# Reading an antibody interface on ribonuclease P protein

The target is the ribonuclease P protein component from Propionibacteriaceae: MLPAALRMRSAAEFRRTISSGVRSGRSTLVVHAHQPVTDGGGTTTVGFVVSKAVGGAVVRNRVKRRLRHLSVPLLAETPAGTRVVVRALPPAATAPELGNDLRGAWHGCLRKLAAYRPKQPAPETARR

The starting binder is an antibody Fv: VH: QVQLVQSGAEVKKPGASVKVSCKASGYSIDIYDLNWMRQAPGQGLEWMGWIITVIDDPTYADKFQGRVTFTLDTSISTAYMELSRLRSDDTAVYYCAREALTDFPGALEKWGQGTLVTVSS VL: DVVMTQSPLSLPVTLGQPASISCRSSQSLLNRFGTNKLHWYLQKPGQSPQLLIYLVSNRAWGVPDRFSGSGSGTDFTLKISRVEAEDVGVYYCMQTVQSPYTFGQGTKLEIK

This is the structural model for those sequences.
Amino acid sequence: MLPAALRMRSAAEFRRTISSGVRSGRSTLVVHAHQPVTDGGGTTTVGFVVSKAVGGAVVRNRVKRRLRHLSVPLLAETPAGTRVVVRALPPAATAPELGNDLRGAWHGCLRKLAAYRPKQPAPETARR
Amino acid sequence: QVQLVQSGAEVKKPGASVKVSCKASGYSIDIYDLNWMRQAPGQGLEWMGWIITVIDDPTYADKFQGRVTFTLDTSISTAYMELSRLRSDDTAVYYCAREALTDFPGALEKWGQGTLVTVSS
Amino acid sequence: DVVMTQSPLSLPVTLGQPASISCRSSQSLLNRFGTNKLHWYLQKPGQSPQLLIYLVSNRAWGVPDRFSGSGSGTDFTLKISRVEAEDVGVYYCMQTVQSPYTFGQGTKLEIK
Repeated sequence: MLPAALRMRSAAEFRRTISSGVRSGRSTLVVHAHQPVTDGGGTTTVGFVVSKAVGGAVVRNRVKRRLRHLSVPLLAETPAGTRVVVRALPPAATAPELGNDLRGAWHGCLRKLAAYRPKQPAPETARR
Repeated sequence: QVQLVQSGAEVKKPGASVKVSCKASGYSIDIYDLNWMRQAPGQGLEWMGWIITVIDDPTYADKFQGRVTFTLDTSISTAYMELSRLRSDDTAVYYCAREALTDFPGALEKWGQGTLVTVSS
Repeated sequence: DVVMTQSPLSLPVTLGQPASISCRSSQSLLNRFGTNKLHWYLQKPGQSPQLLIYLVSNRAWGVPDRFSGSGSGTDFTLKISRVEAEDVGVYYCMQTVQSPYTFGQGTKLEIK
């Protein structure tokens, strides 16, 4: 069960994570991840958005519930201060690959964040 | 079979508004983020803004802030751009385009066919 | 705003010869992840633009390997190793590092 303290709540956080973060796509979902350039002490949070093309409200809520469950061990591996958004695509309703896709896309985002955030002095600064 | 199909050409008078539609065929409009551009006759491309479709969150270029609105109707898989208080220099072909799923947002992989809006008295 | 400057604006080319288009930005296009957010489009006569190259050097699906992109920071280049008749049109570079996203003025490629 995903604790309430780890749930992303504000539209502004969803926007920033999707617009400013890295992304990694699979057939059933896309994961977005962002580490705001602050002191890095904040709580890692995860949010879920499910395309209406996935299905009706019952189906979308079931997909969201499955993704919340699958994200718990991934959050344990995730550095503090990370914002994650999981964007479910239509195959998420039925595909058996959902768990593997989530792990793969999530780890893909973490690798990209680690490659690009060694001791950076300021936001939006060029890197080598 | 994936395509973005836009509404037909329009002729408008100065001071009017225009609403251009962009229908996603072969997929649901809220799967990919959408950008709007225009191109005045014989000129280059100008970005007007984008919308994060799944959360219905638009961003407008400052030049158009206050005159443009992006909306969605997911029940018919259609996005809209409405531009108000039209002037003759708003005459252009208007395009919608969806983003590619790359490591970072911004690459525009699929474009609509364009909608000519002519503003004349 | 990031100003994108293309050179040349008009590019007459003999079939089978190489072509090169420059795009320079008024600011670095590196994002904080070390990736240059620069893309290239071709608009063939009477058509919508089509994506050629994304993130400097990645060819879009279906784009022939005679197209290549390079550069970093503020200086970027699109090359066509052997121009074909179907390559005629206007080429645009575009930055997506910051809002507003901006395009170069276009380079019109024509066959001599």

Numbering is sequential along each chain. Binder residues are labelled heavy or light, and all others belong to the target. Every structure and change in binding here is computed, with none confirmed by measurement.

The site spans a target helix carrying Phe14, Arg15, Ile18 and Ser19, and strands carrying Val22, Arg23, Val49 and Arg87. Heavy CDR-H2 lies against the helix and joins CDR-H1 around Arg87, while CDR-H3 and light CDR-L1 meet near Val22. Each variant is compared with the reference, the best design so far.

## Around Arg87 and the Gln35 loop

The first variant mutates heavy threonine 53 to asparagine and light arginine 32 to asparagine. The threonine hydrogen-bonds to Arg87, while the arginine bonds to the Gln35 backbone and rests against Val37. With both mutations, the binder is predicted to hold the target far less firmly. No reliable pose emerges, and the effects cannot be separated.

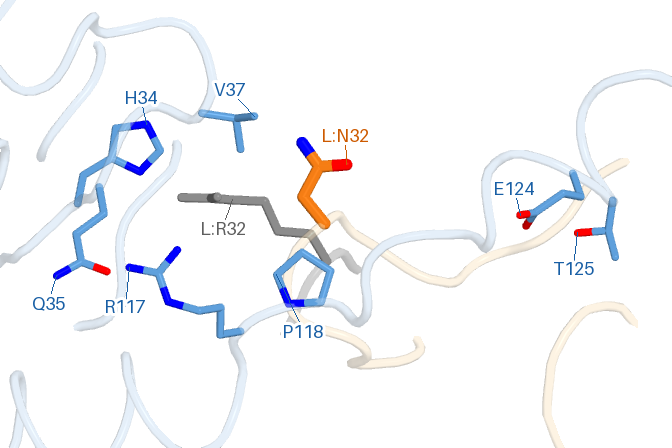
Light arginine 32 (gray) to asparagine (orange), with target residues including His34, Gln35 and Val37 in blue. Here and below, any dashes link polar atoms that lie close in one sampled model; a bond that most other predictions lack is treated as absent in the text.

Next come heavy tryptophan 50 to glutamine and heavy valine 54 to leucine. The tryptophan lies against Ser19, and the valine against Val49 and Arg87. This variant shows greatly reduced predicted binding. Its placement is uncertain, but a lost aromatic surface or crowding by leucine could be responsible.

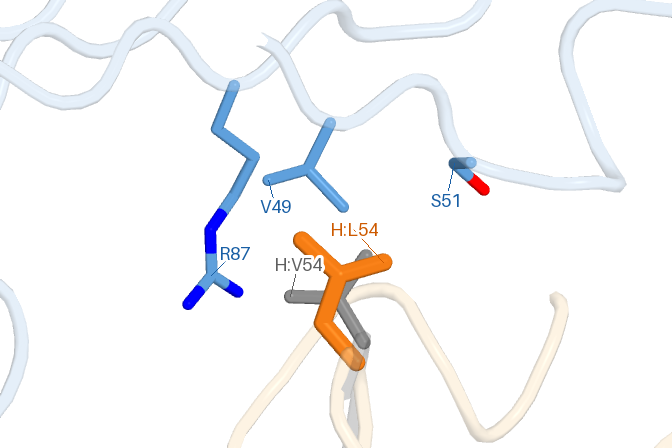
Heavy valine 54 to leucine, beside Val49, Ser51 and Arg87.

Heavy tyrosine 32 to aspartate changes a CDR-H1 residue that only grazes Arg87. The computed affinity trails that of the reference. Aspartate also makes little contact, so the contacts do not explain the loss.

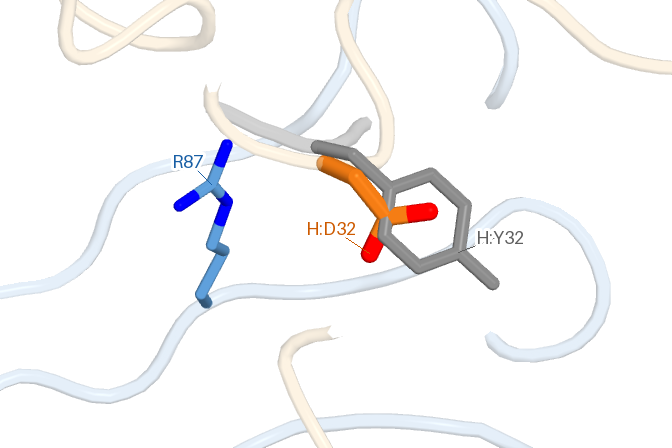
Heavy tyrosine 32 to aspartate, near Arg87.

Light arginine 32 to glycine removes the side chain that reaches Gln35 and Val37. The binder is predicted to be about on par with the reference, so the mutation is not kept. Glycine merely brushes Pro118 and Gln120, suggesting that the arginine's contacts add little overall.

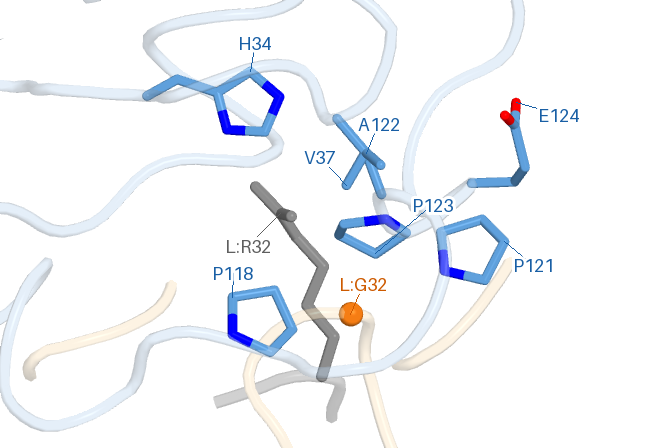
Light arginine 32 to glycine, with His34, Val37 and Pro118.

## The Arg15 helix and its surroundings

Heavy aspartate 57 to glutamate lengthens a CDR-H2 side chain that touches Arg15 and forms a salt bridge with it. Introducing it lowers the predicted affinity. Glutamate keeps both interactions, although light Arg32 loses its bond to Gln35. The extra length may fit less comfortably against the helix.

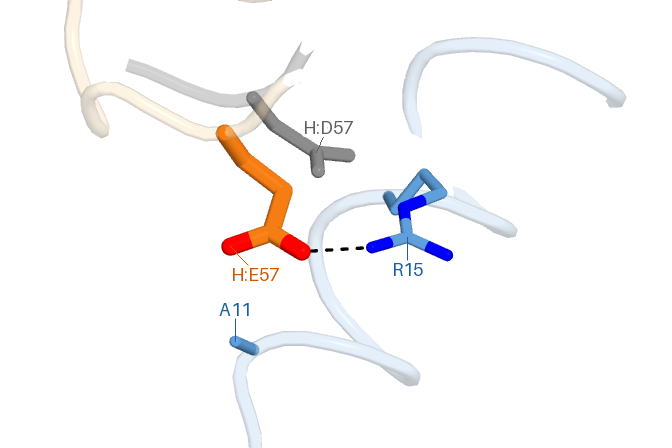
Heavy aspartate 57 to glutamate, beside Ala11 and Arg15.

Heavy isoleucine 55 to aspartate replaces a residue nestled against Phe14 and Val49. With aspartate, the modelled binder holds the target much less firmly. There is no dependable pose, but burying a charge against nonpolar side chains is probably costly.

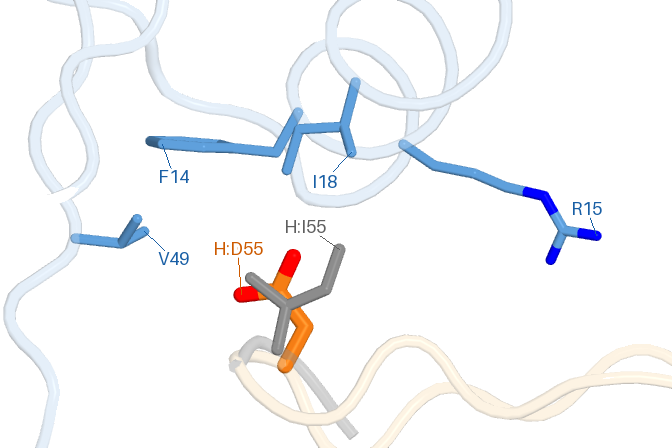
Heavy isoleucine 55 to aspartate, overlaid on the reference pose with Phe14, Arg15, Ile18 and Val49.

Heavy serine 28 to glutamine comes with heavy threonine 59 to asparagine. The serine skims Ala53, and the threonine hydrogen-bonds to Arg15. The variant shows reduced predicted binding. A disturbed Arg15 bond is one possibility, though the pose is uncertain and either mutation could matter.

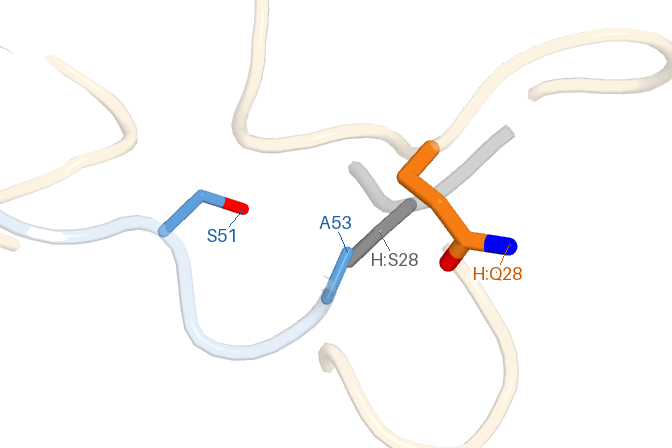
Heavy serine 28 to glutamine, near Ser51 and Ala53.

Another pair is heavy isoleucine 31 to tryptophan and heavy isoleucine 52 to leucine. The former isoleucine touches Pro90 and makes a backbone hydrogen bond to Arg87, while the latter sits against Arg15 and Ile18. The expected affinity falls far below the reference's. Without a trustworthy pose, tryptophan's bulk and leucine's different branching both remain plausible causes.

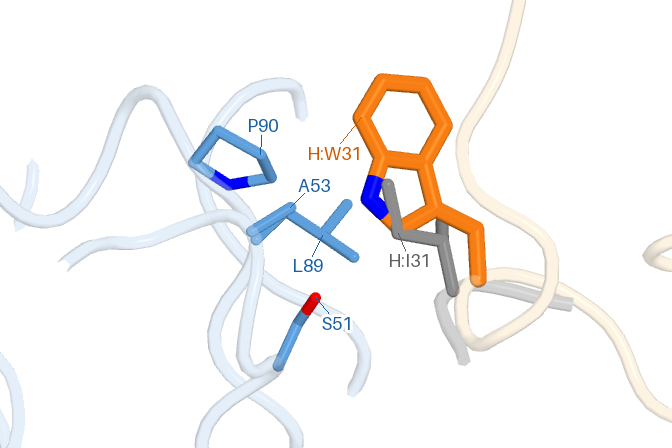
Heavy isoleucine 31 to tryptophan, with Ser51, Ala53, Leu89 and Pro90.

Heavy tryptophan 50 to phenylalanine changes only the ring that meets Ser19. The prediction is a much poorer binder than the reference. No clear pose results, but aromatic character alone seems insufficient. The larger indole may fill space or support neighbouring loops in a way that neither phenylalanine nor glutamine can.

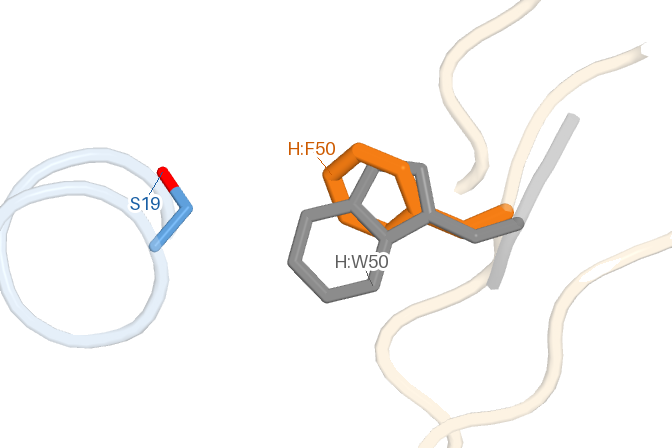
Heavy tryptophan 50 to phenylalanine, beside Ser19.

## Between the Val22 strand and the helix

Heavy phenylalanine 104 to tyrosine adds a hydroxyl to the CDR-H3 ring resting on Val22. Introducing it raises the predicted affinity, and this variant replaces the starting design as the reference. The pose shifts, leaving the tyrosine without a consistent target contact. Heavy Leu101 gains a backbone hydrogen bond to Arg23, while heavy Asp103 loses its own, along with its packing against Lys112. The benefit may therefore come indirectly, from a reseated loop.

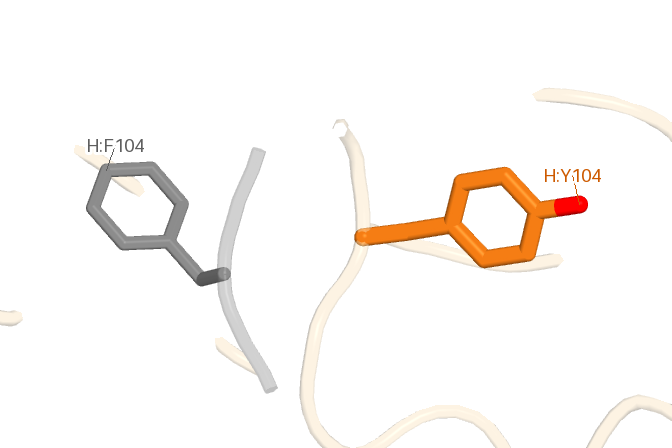
Heavy phenylalanine 104 to tyrosine, with the earlier binder overlaid on the variant's pose.

Heavy aspartate 57 to serine exchanges Arg15's salt-bridge partner for a small neutral residue. With serine, the binder is predicted to hold the target more firmly, and the mutation is kept. Serine hydrogen-bonds to Arg15, which heavy Ile55 now touches too. Light Arg32 gains a backbone bond with Arg117, and heavy Thr74 leaves Lys52. Taken with the glutamate result, this suggests that small size matters more here than charge.

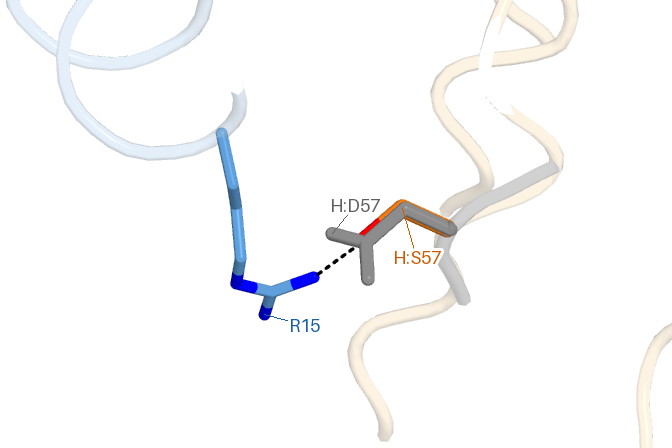
Heavy aspartate 57 to serine, beside Arg15.

Heavy isoleucine 55 to leucine is paired with light phenylalanine 33 to tyrosine. In the reference, the isoleucine contacts Phe14, Arg15 and Ile18, and the phenylalanine contacts Val22, Leu113 and Tyr116. The variant shows improved predicted binding, and both mutations carry forward.

Leucine keeps the same helix partners. Tyrosine retains Val22 and Leu113, trades Tyr116 for His34, and hydrogen-bonds to His34 and the Gln35 backbone. Elsewhere, heavy Ala100 gains a backbone bond to Arg23, heavy Thr102 meets Val30 and heavy Thr74 returns to Lys52, while light Arg32 leaves Tyr116 and Arg117. A hydroxyl plausibly suits the polar rim of this hydrophobic patch, but neither mutation can be credited alone.

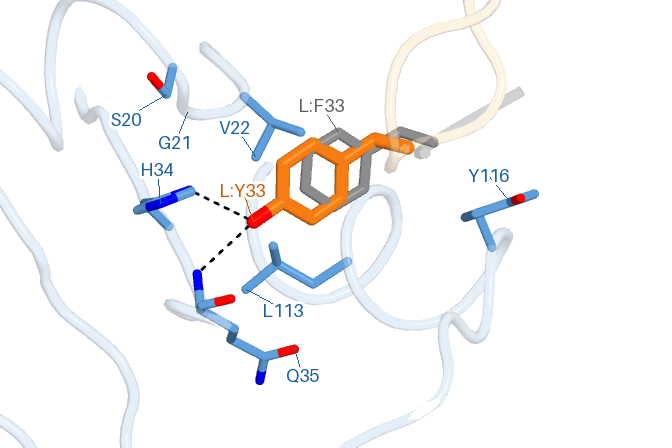
Light phenylalanine 33 to tyrosine, among Val22, His34, Gln35, Leu113 and Tyr116.

Heavy leucine 55 to isoleucine comes with heavy leucine 101 to tyrosine. Heavy Leu55 lies on Phe14, Arg15 and Ile18, while heavy Leu101 touches Val30 and Leu89 and bonds to Arg23. The modelled affinity trails that of the reference. Isoleucine contacts Val49 instead of the helix, and tyrosine keeps the nonpolar contacts but loses the Arg23 bond. Heavy Ala100 and heavy Thr102 also lose their holds on Arg23 and Val30, though heavy Asp103 gains a bond to the Gly25 backbone. Poorer seating of either loop could explain the result.

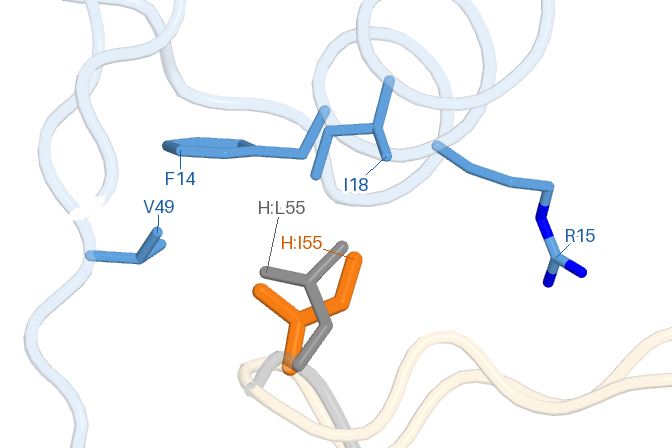
Heavy leucine 55 to isoleucine, with Phe14, Arg15, Ile18 and Val49.

## Charged residues across the interface

Light arginine 32 to threonine shortens a residue that now touches His34 and Val37 and bonds to the Gln35 backbone. The binder is expected to be roughly on par with the reference, which stays unchanged. Threonine only grazes Tyr116. As with glycine, the arginine seems dispensable, hinting that heavy Thr53 mattered more in the double asparagine variant.

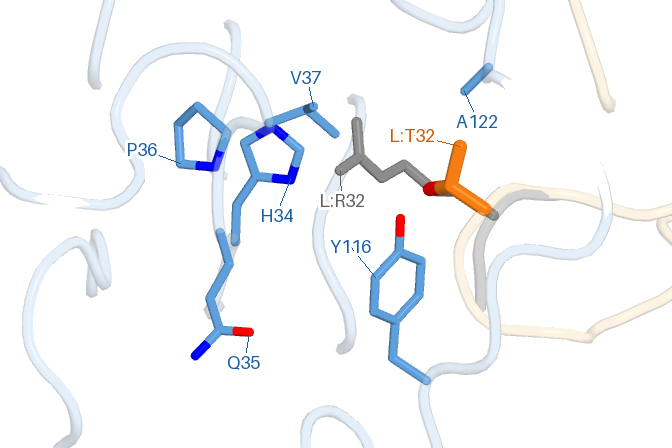
Light arginine 32 to threonine, near His34, Gln35, Val37 and Tyr116.

Heavy aspartate 33 to tyrosine replaces the CDR-H1 residue that forms a salt bridge with Arg87. Introducing it sharply lowers the predicted affinity. Tyrosine touches Ile18, His32 and Arg87 and hydrogen-bonds to the latter two. However, the salt bridge disappears, heavy Asp30 and heavy Thr53 lose their bonds to Arg87, and heavy Thr74 leaves Lys52. The new contacts apparently cannot replace the polar network around that arginine.

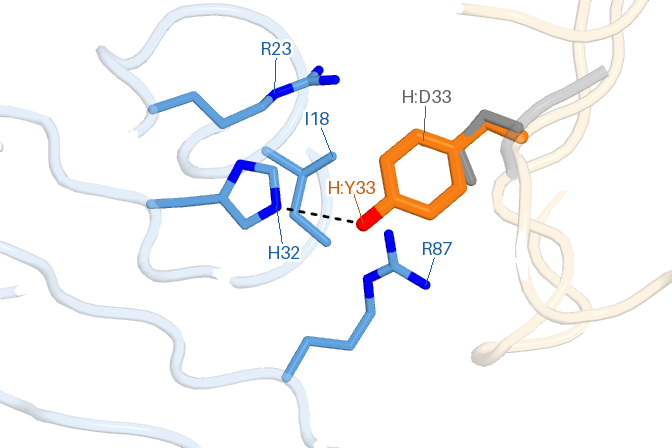
Heavy aspartate 33 to tyrosine, among Ile18, Arg23, His32 and Arg87.

Heavy isoleucine 52 to aspartate accompanies heavy glutamate 99 to leucine. The isoleucine sits against Arg15 and Ile18, and the glutamate forms a salt bridge with Arg23. With both mutations, the binder is predicted to hold the target far less firmly. The pose is unresolved, but a charge beside Ile18 or a lost partner for Arg23 could each be costly.

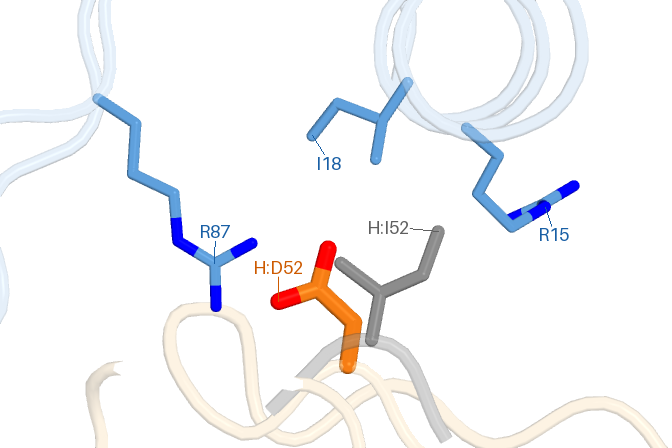
Heavy isoleucine 52 to aspartate, overlaid on the reference pose with Arg15, Ile18 and Arg87.

## The whole interface

The best design overall is: VH: QVQLVQSGAEVKKPGASVKVSCKASGYSIDIYDLNWMRQAPGQGLEWMGWIITVLDSPTYADKFQGRVTFTLDTSISTAYMELSRLRSDDTAVYYCAREALTDYPGALEKWGQGTLVTVSS VL: DVVMTQSPLSLPVTLGQPASISCRSSQSLLNRYGTNKLHWYLQKPGQSPQLLIYLVSNRAWGVPDRFSGSGSGTDFTLKISRVEAEDVGVYYCMQTVQSPYTFGQGTKLEIK

It carries heavy Leu55, heavy Ser57, heavy Tyr104 and light Tyr33. Its interface is confidently modelled, and its predicted binding is far better than the starting design's.

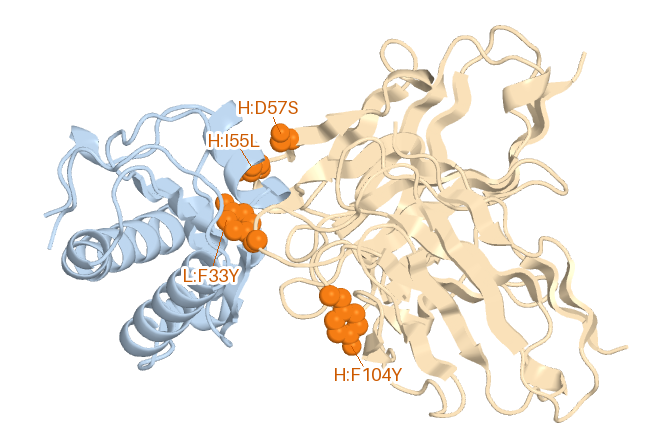
The final complex, with the target pale blue, the binder pale orange and the mutated side chains as orange spheres.

The predictions favor a compact polar network around Arg87: an acid at heavy 33, supported by heavy Thr53 and the backbones of heavy Asp30 and heavy Ile31. Arg23 has a similar arrangement, with heavy Glu99 and the CDR-H3 backbone.

Along the helix, they favor tryptophan at heavy 50, an aliphatic side chain at heavy 55 and probably heavy 52, and a small polar residue at heavy 57. Tyrosine suits heavy 104, apparently indirectly, and light 33, though the evidence there comes from a paired mutation. Light 32 tolerates glycine or threonine.

The changes they disfavor are an acid facing Phe14 or at heavy 32, a smaller ring at heavy 50, a longer acid at heavy 57, and aromatic bulk in place of the salt bridge to Arg87.